# Reading a nanobody interface, one round at a time

The target is a bacterial enzyme, CMP-N,N'-diacetyllegionaminic acid synthase, and the binder is a 121-residue nanobody.

Target sequence: MNILFTLCGRAGSKGVKGKNARDFLDVPLVWYSMANIFLYMEKYAGNDDIKIVLNTDSEPLMNLVSRVKEVPVTIIHREESLAGDKVPKVAVILDNLNKAEESFAQKFDMVVDLDITSPLRTVQDVKNAIDRKKQRNDVDVVYSVAPSRRNPYFNMVKEENGFFCKAIPSNFTTRQEAPVFYDMNASIYAYSPDALRNKEHSTFFNSGCDAVVMADTGILDIDSEEDYELMQVIAKYLFENNEAFKESFIKANSWK

Starting nanobody: QVQLVESGGGLVQAGGSLRLSCAASGFDFRYYAMYWYRQAPGKEREWVAAISSNGGDTRYADSVKGRFTISRDNAKNTVYLQMNSLKPEDTAVYYCNVITGIIGSRRLSYWGQGTQVTVSA

The two are predicted to dock like this:
Amino acid sequence: MNILFTLCGRAGSKGVKGKNARDFLDVPLVWYSMANIFLYMEKYAGNDDIKIVLNTDSEPLMNLVSRVKEVPVTIIHREESLAGDKVPKVAVILDNLNKAEESFAQKFDMVVDLDITSPLRTVQDVKNAIDRKKQRNDVDVVYSVAPSRRNPYFNMVKEENGFFCKAIPSNFTTRQEAPVFYDMNASIYAYSPDALRNKEHSTFFNSGCDAVVMADTGILDIDSEEDYELMQVIAKYLFENNEAFKESFIKANSWK
Amino acid sequence: QVQLVESGGGLVQAGGSLRLSCAASGFDFRYYAMYWYRQAPGKEREWVAAISSNGGDTRYADSVKGRFTISRDNAKNTVYLQMNSLKPEDTAVYYCNVITGIIGSRRLSYWGQGTQVTVSA
């Protein structure tokens, strides 16, 4: 099976200045995702053909990725038309796919995007997403989720007309009557190449989706300076107390 | 340093065959696709053939389909171009190429020095 891994990052970002090129516990943030790819290739890839691209307009990010010799990453300089805040990430993923198929002179059977700003991911999480997508060849994407602490029938509320009310009204009297909910954590997306080419990007995730469950790490991605600081506290705990998370950190840190 | 060295060119009569070789060094040959291009006198360099890193996919320009075969030996870090049923219009310098990155639509690549193929009528 031909698998394309994608790493996407832009120089300009909301909330956290230059976050894609920053350190996370004294290791470049992007190296955590690269460690997941390295460990996947080492342990689980088998006979699969793996290619890896970075799509970015950030020279600092290009330099950081290029320092890692063990993970051969082809750099795609992001086109100006794809660098804007309103560009769907799926459009960037499709650009990566098209350019990678041309550059490597091969087709890909799966595109796996790892979010640079979601460093709390294990290689088992990557394996689970890929394996599920192989099993679910009928879906357009398999993405990662965490169990939700919130439920729109019980403990999510909205403000409406000067009052607060439940996000979804119901007659449920117990939590067990309501459906189970999950948070998309933006960490892993395993795409069908045909879906990327043929499906409407603005509604891509409205149908044809399956999911794999990851640990709830509290803060699921980095959107503010506070998230950045708090996620490092959480990460330090996980790296000290969980061997699967520790493995990813040790590998990423070894590239210093 | 990336280095690509072509060999196997020469003079051949129309209908004949040649096999070009390109020895590669200075990069992870097994990771990258390999390309053949050619440039006839007074013309722009044109793409001829491509082969994926594991050899599973091959692609050819329409002008050479069915006559040329690209192959590779990853143990020897070498890519080949078997050229059969040669025509005078195949006369060109043949170049081996690898693409290592992309800027917008422009490719970051390395080239060999080329090998001359001359096909006489």

The site combines a helix (target K99 to F104), the loop after it (A105 to K107), and two strands (D49 to I52 and T74 to H77), with P72 and E79 in nearby loops. The nanobody faces it with its binding loops, CDR1, CDR2 and CDR3.

Both chains are numbered sequentially, without an antibody numbering scheme, and every replacement is in the nanobody. All structures and binding outcomes here are computational estimates, with nothing measured. Each round is compared with the working design, the best so far.

## CDR2, CDR1 and the target's strands

Problem: In round 1, what does A50N do at the start of CDR2?

Solution: Predicted affinity is about the same. Alanine and the larger, polar asparagine both only graze target A105, and nanobody R59 loses its packing against that residue. The new amide finds no partner on the target, and A50 stays.

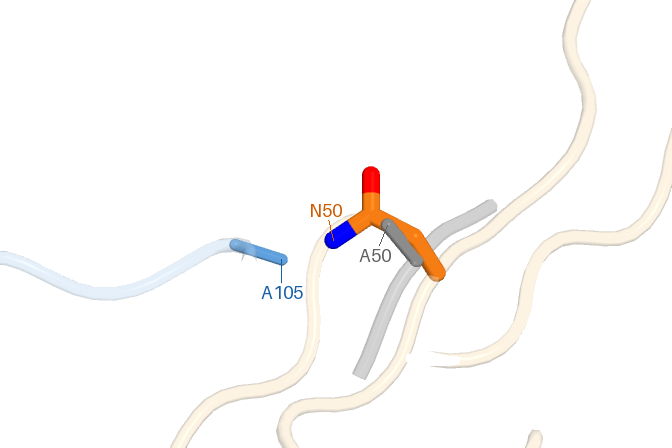
A50N beside target A105, with the old side chain gray, the new one orange and target residues blue. In every panel, a dashed line is a polar contact in that particular model; the text goes by what most predictions agree on, which may be fewer bonds.

Problem: How does Y31H, in CDR1, fare in round 2?

Solution: It is predicted to weaken binding greatly. Tyrosine rests against target K51, P72 and F104 and hydrogen-bonds to the backbone of target I52 and P72. With histidine, no reliable binding pose emerges. Its shorter, more polar side chain probably cannot both fill this space and reach the backbone, so Y31 remains.

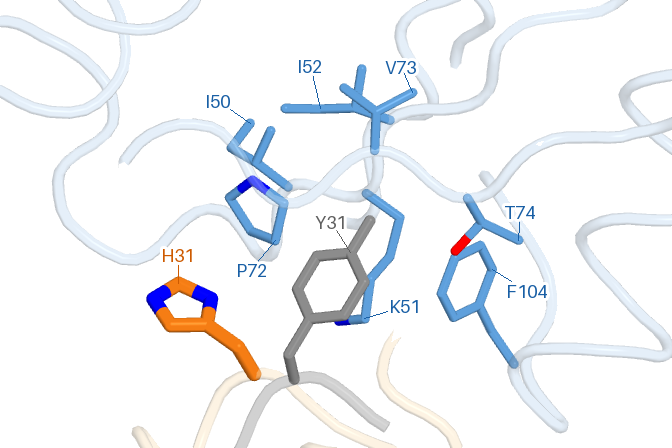
Y31H among target K51, I52, P72 and F104.

Problem: Round 3 pairs Y31F with R107L in CDR3. What follows?

Solution: The pair scores far below the working design and is dropped. The complex is too uncertain to read new contacts from. Phenylalanine keeps the ring but lacks tyrosine's hydrogen-bonding hydroxyl, while leucine cannot reproduce arginine's salt bridge to target E102. Either loss could be responsible.

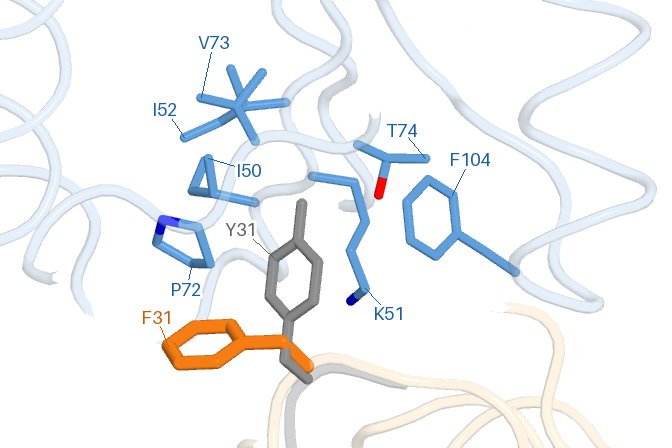
Y31F near target K51, I52, P72 and F104.

Problem: What happens in round 4 with G104H in CDR3?

Solution: Predicted affinity is higher. Glycine's backbone hydrogen bond to target K99 gives way to histidine packing against target H77, and neighboring nanobody S105 gains a hydrogen bond to target E79. These contacts along the end of the strand plausibly outweigh the lost one. H104 joins the working design.

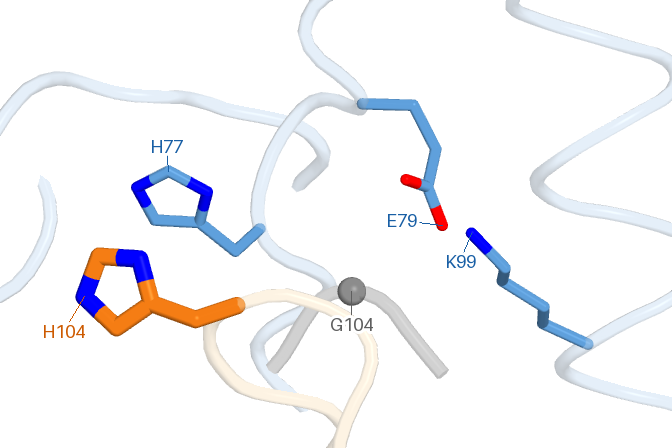
G104H with target H77, E79 and K99.

## CDR2, CDR3 and the region around the helix

Problem: Round 5 places lysines in CDR2, S53K and R59K. How does the design respond?

Solution: The combination is predicted to be very damaging, and no dependable pose is found. In the working design, S53 hydrogen-bonds to target K51 and R59 lies against target A105. A long, positive side chain beside target K51 could bring crowding and repulsion, though R59K may contribute too. Neither is kept.

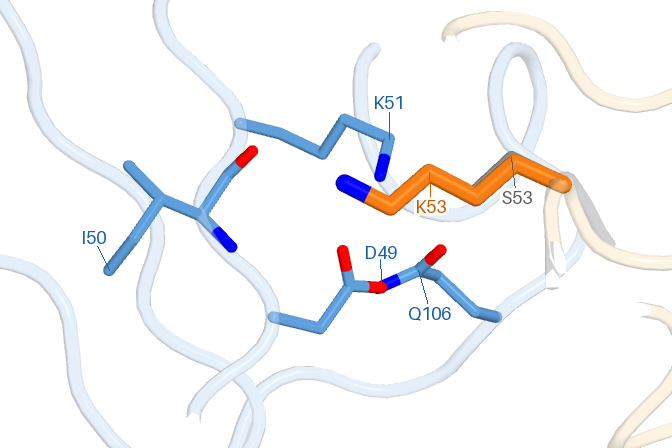
S53K, laid onto the earlier design's pose, near target D49, K51 and Q106.

Problem: What does S53H do by itself in round 6?

Solution: Predicted affinity falls sharply, again without a trustworthy pose. Histidine can form hydrogen bonds, but its ring needs much more room than serine's hydroxyl. Together with the lysine result, this suggests little space beside target K51. S53 stays.

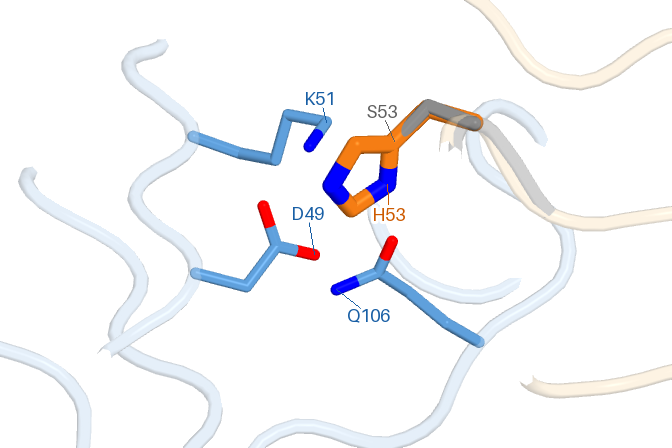
S53H, laid onto the earlier design's pose, beside target D49, K51 and Q106.

Problem: In round 7, what comes of I99A and S105G in CDR3?

Solution: They are predicted to weaken binding substantially. Alanine, like isoleucine, only brushes target S103, while glycine gives up serine's hydrogen bond to target E79. Nanobody I103 also loses its packing with target I75, and nanobody R107 its salt bridge to target E102. These wider losses suggest a less well supported loop, but neither replacement can be singled out. Both are discarded.

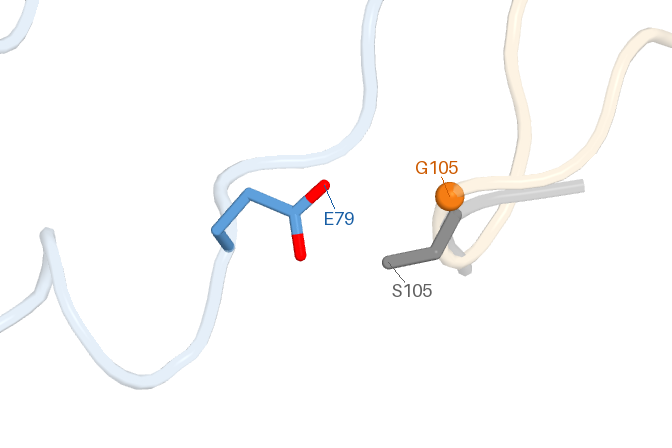
S105G next to target E79.

Problem: How does R59L, in CDR2, compare in round 8?

Solution: It scores below the working design. Arginine lies against target A105, whereas leucine makes no lasting contact with the target, and nanobody I103 again comes away from target I75. Although leucine is hydrophobic, it seems to lack the reach needed here. R59 is retained.

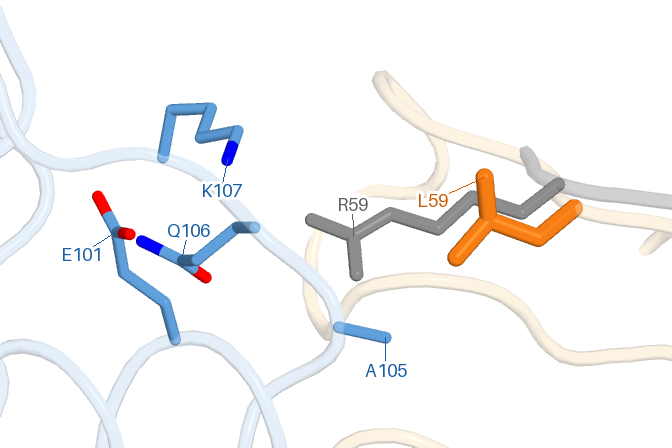
R59L with target E101, A105, Q106 and K107.

Problem: Round 9 makes the replacement I102W in CDR3. What is the effect?

Solution: It is predicted to strengthen binding. Tryptophan preserves isoleucine's backbone hydrogen bonds with target I75 and H77 and its packing against target K99. It adds packing with target I76 and E102, plus a hydrogen bond to target S103. Its broad ring system, which carries an NH donor, appears well suited to spanning strand and helix.

The surroundings adjust as well. Nanobody Y32 gains a hydrogen bond to target T74, nanobody I99 settles against target S103, and nanobody H104 pairs its backbone with target H77. Nanobody Y35 loses its bond to the target S103 backbone, and nanobody I103 leaves target I75. W102 is carried forward alongside H104.

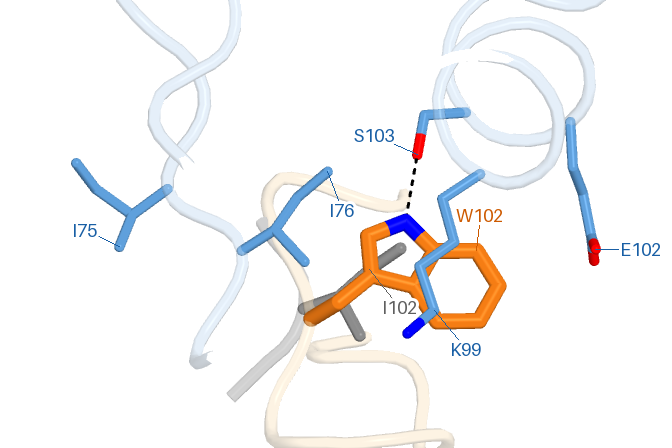
I102W among target I75, I76, K99, E102 and S103.

## Strand edges and the helix face

Problem: What results in round 10 from Y31Q in CDR1 with G101M in CDR3?

Solution: Predicted affinity is far lower, and the nanobody cannot be placed with confidence. Glutamine offers hydrogen bonding but no ring to lay against target K51, P72 and F104. Methionine adds bulk where glycine skims target T74 and I75, possibly obstructing the adjacent backbone pairing. Their effects cannot be separated, and both are left behind.

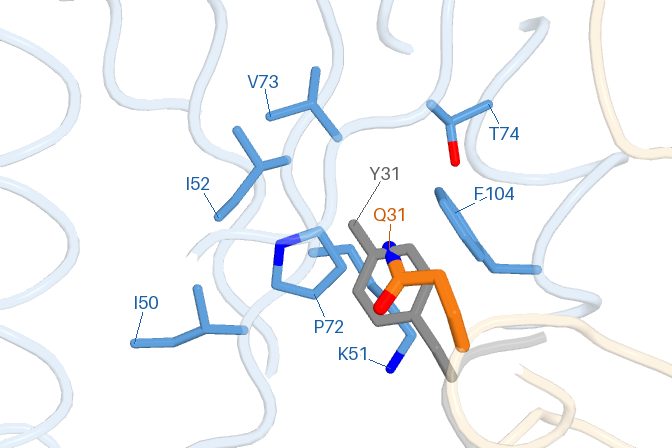
Y31Q near target K51, I52, P72 and F104.

Problem: Round 11 combines I99L and R107K in CDR3. How do these conservative replacements fare?

Solution: Together they are predicted to be damaging. Leucine keeps isoleucine's contact with target S103 and adds target E102, and lysine preserves the salt bridge to target E102. The visible loss lies elsewhere, in nanobody H104's packing against target E79. The contacts do not clearly explain the decline, and the working design is unchanged.

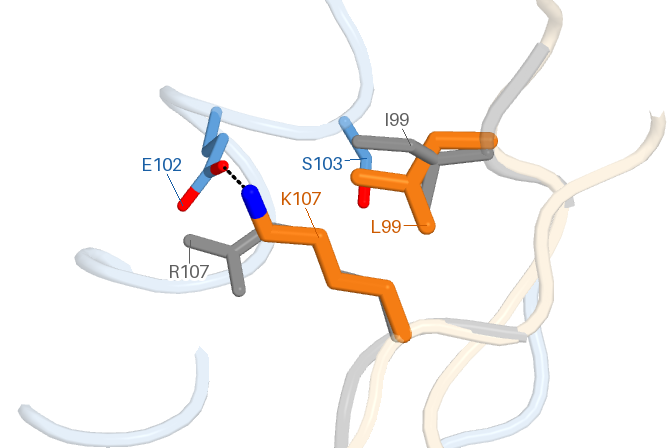
I99L and R107K facing target E102 and S103.

Problem: What do I51F in CDR2 and H104Y in CDR3 do in round 12?

Solution: The variant scores far below the working design and is set aside. Phenylalanine, like isoleucine, hardly meets target A105. Tyrosine retains histidine's backbone bonds to target H77 and K99 and its packing with target E79, but loses a hydrogen bond to the target R78 backbone.

Nanobody A33 and S53 even gain backbone bonds to target S103 and F104, respectively, and nanobody S52 gains packing with target A105. These contacts do not account for so large a drop.

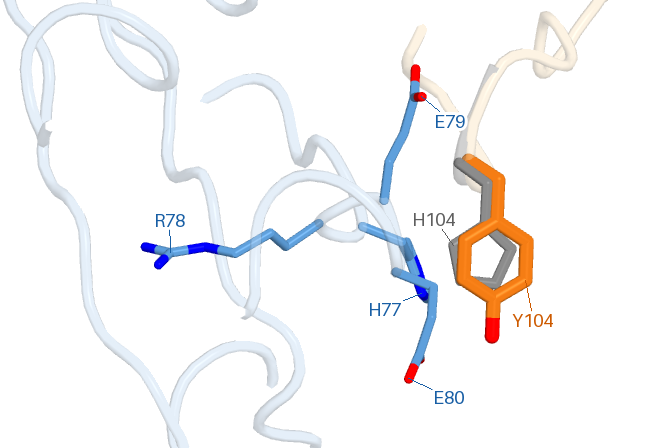
H104Y alongside target H77, R78, E79 and E80.

Problem: In round 13, how does S52N in CDR2 fare with H104G in CDR3?

Solution: The pair is predicted to be advantageous. Serine only lightly touches target F104, A105 and Q106, while the longer asparagine hydrogen-bonds to target Q106. Glycine gives up histidine's contacts with target R78 and E79 but keeps the backbone bonds to target H77 and K99, which need no side chain.

The new bond to target Q106 is a plausible source of the gain, though neither replacement is tested alone here. The working design now carries N52 and W102, with position 104 back to glycine.

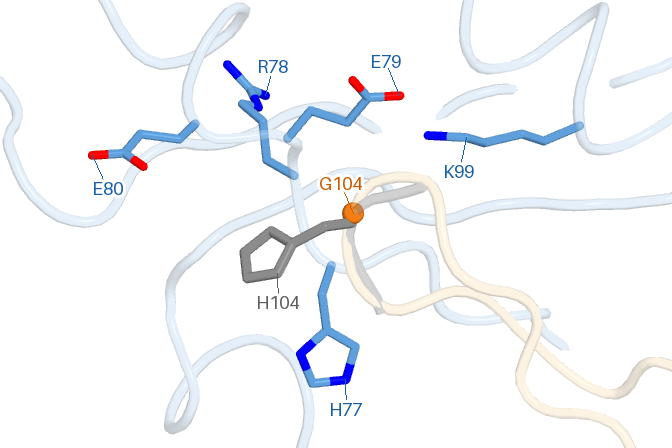
H104G with target H77, R78, E79 and K99.

Problem: What does I99H, in CDR3, bring in round 14?

Solution: Predicted affinity is lower. Isoleucine now sits against both target E102 and S103, whereas histidine contacts only target S103. A flat, polar ring may fit this helix face less well than a branched hydrocarbon. I99 stays.

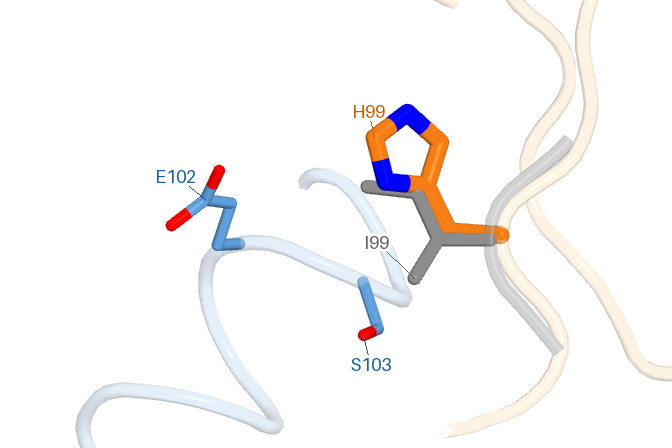
I99H beside target E102 and S103.

## The rim of the interface

Problem: How does the design take S53G, in CDR2, in round 15?

Solution: It is predicted to be tolerated, with little change. Serine's hydrogen bond to target K51 disappears, and glycine merely grazes target F104. That bond therefore looks dispensable, which points to bulk as the likelier trouble with histidine and lysine. With no clear gain, S53 remains.

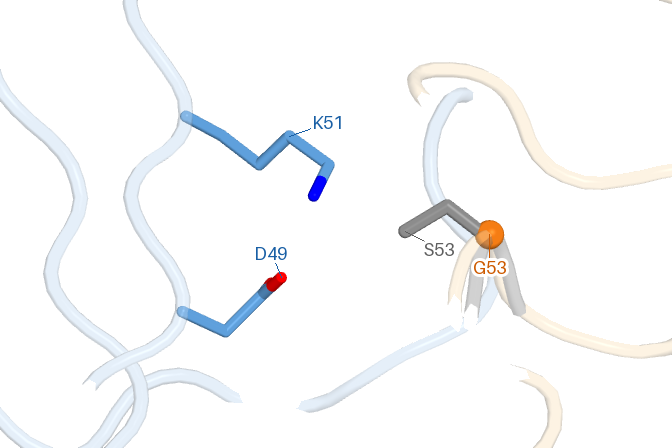
S53G near target D49 and K51.

Problem: Round 16 makes the replacement Y32N in CDR1. What changes?

Solution: The variant scores about level with the working design. Tyrosine hydrogen-bonds to target T74 and rests against target T74 and F104, while asparagine keeps only a faint touch on target F104. Unlike its neighbor Y31, this tyrosine seems to contribute little despite its contacts. The working design keeps Y32.

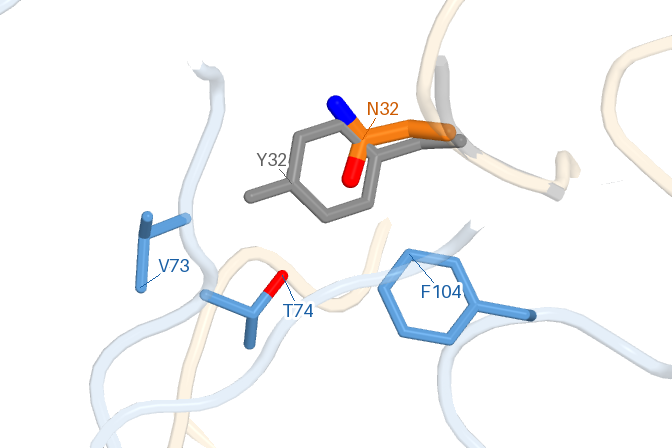
Y32N with target V73, T74 and F104.

Problem: What is the effect of D28L, in CDR1, in round 17?

Solution: Predicted affinity is essentially unchanged. Aspartate scarcely reaches target P72, and leucine nestles against it. Proline is a reasonable hydrophobic partner, but this patch may be too peripheral to matter. D28 stays.

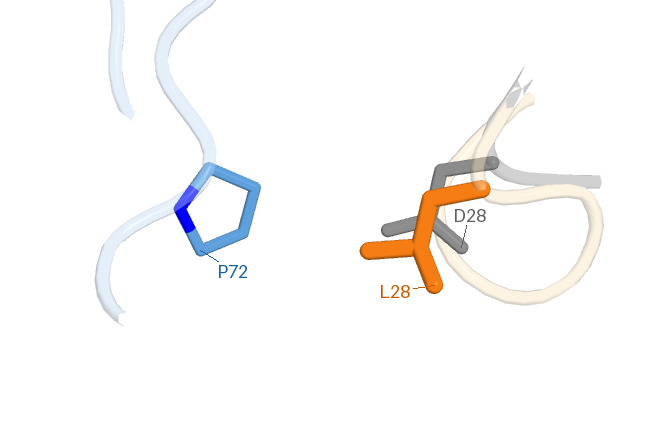
D28L next to target P72.

## What this target wants from a binder

The best design overall comes from round 13 and differs from the start by S52N and I102W. It scores far above the starting nanobody, and its interface is predicted with confidence.

Final nanobody: QVQLVESGGGLVQAGGSLRLSCAASGFDFRYYAMYWYRQAPGKEREWVAAINSNGGDTRYADSVKGRFTISRDNAKNTVYLQMNSLKPEDTAVYYCNVITGWIGSRRLSYWGQGTQVTVSA

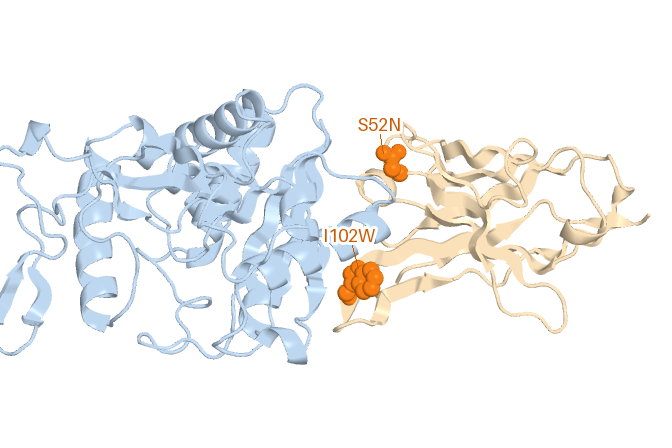
The final complex, with the target pale blue, the nanobody pale orange and side chains that differ from the start as orange spheres.

The predictions favor a CDR3 that pairs its backbone with target I75 and H77 and spans strand and helix with tryptophan at nanobody position 102. In CDR1, they favor tyrosine at 31, combining a ring against target K51, P72 and F104 with hydrogen bonding to the target backbone.

Around these anchors, the favored nanobody residues are a branched, hydrophobic isoleucine at 99, a long arginine at 59 reaching target A105, and a small residue at 53. Asparagine at 52, bonded to target Q106, and arginine at 107, paired with target E102, also fit, although both are tested only in combinations. Glycine suffices at 104 in the final design, while the replacements tried at 28, 32 and 50 make little predicted difference.

The predictions argue against replacing nanobody Y31, adding bulk at 53, putting leucine at 59 or histidine at 99, and trimming 99 and 105 together. Extra contacts alone do not ensure higher predicted affinity, and the clearest gain from a single side chain comes where its shape and hydrogen bonding both match the target.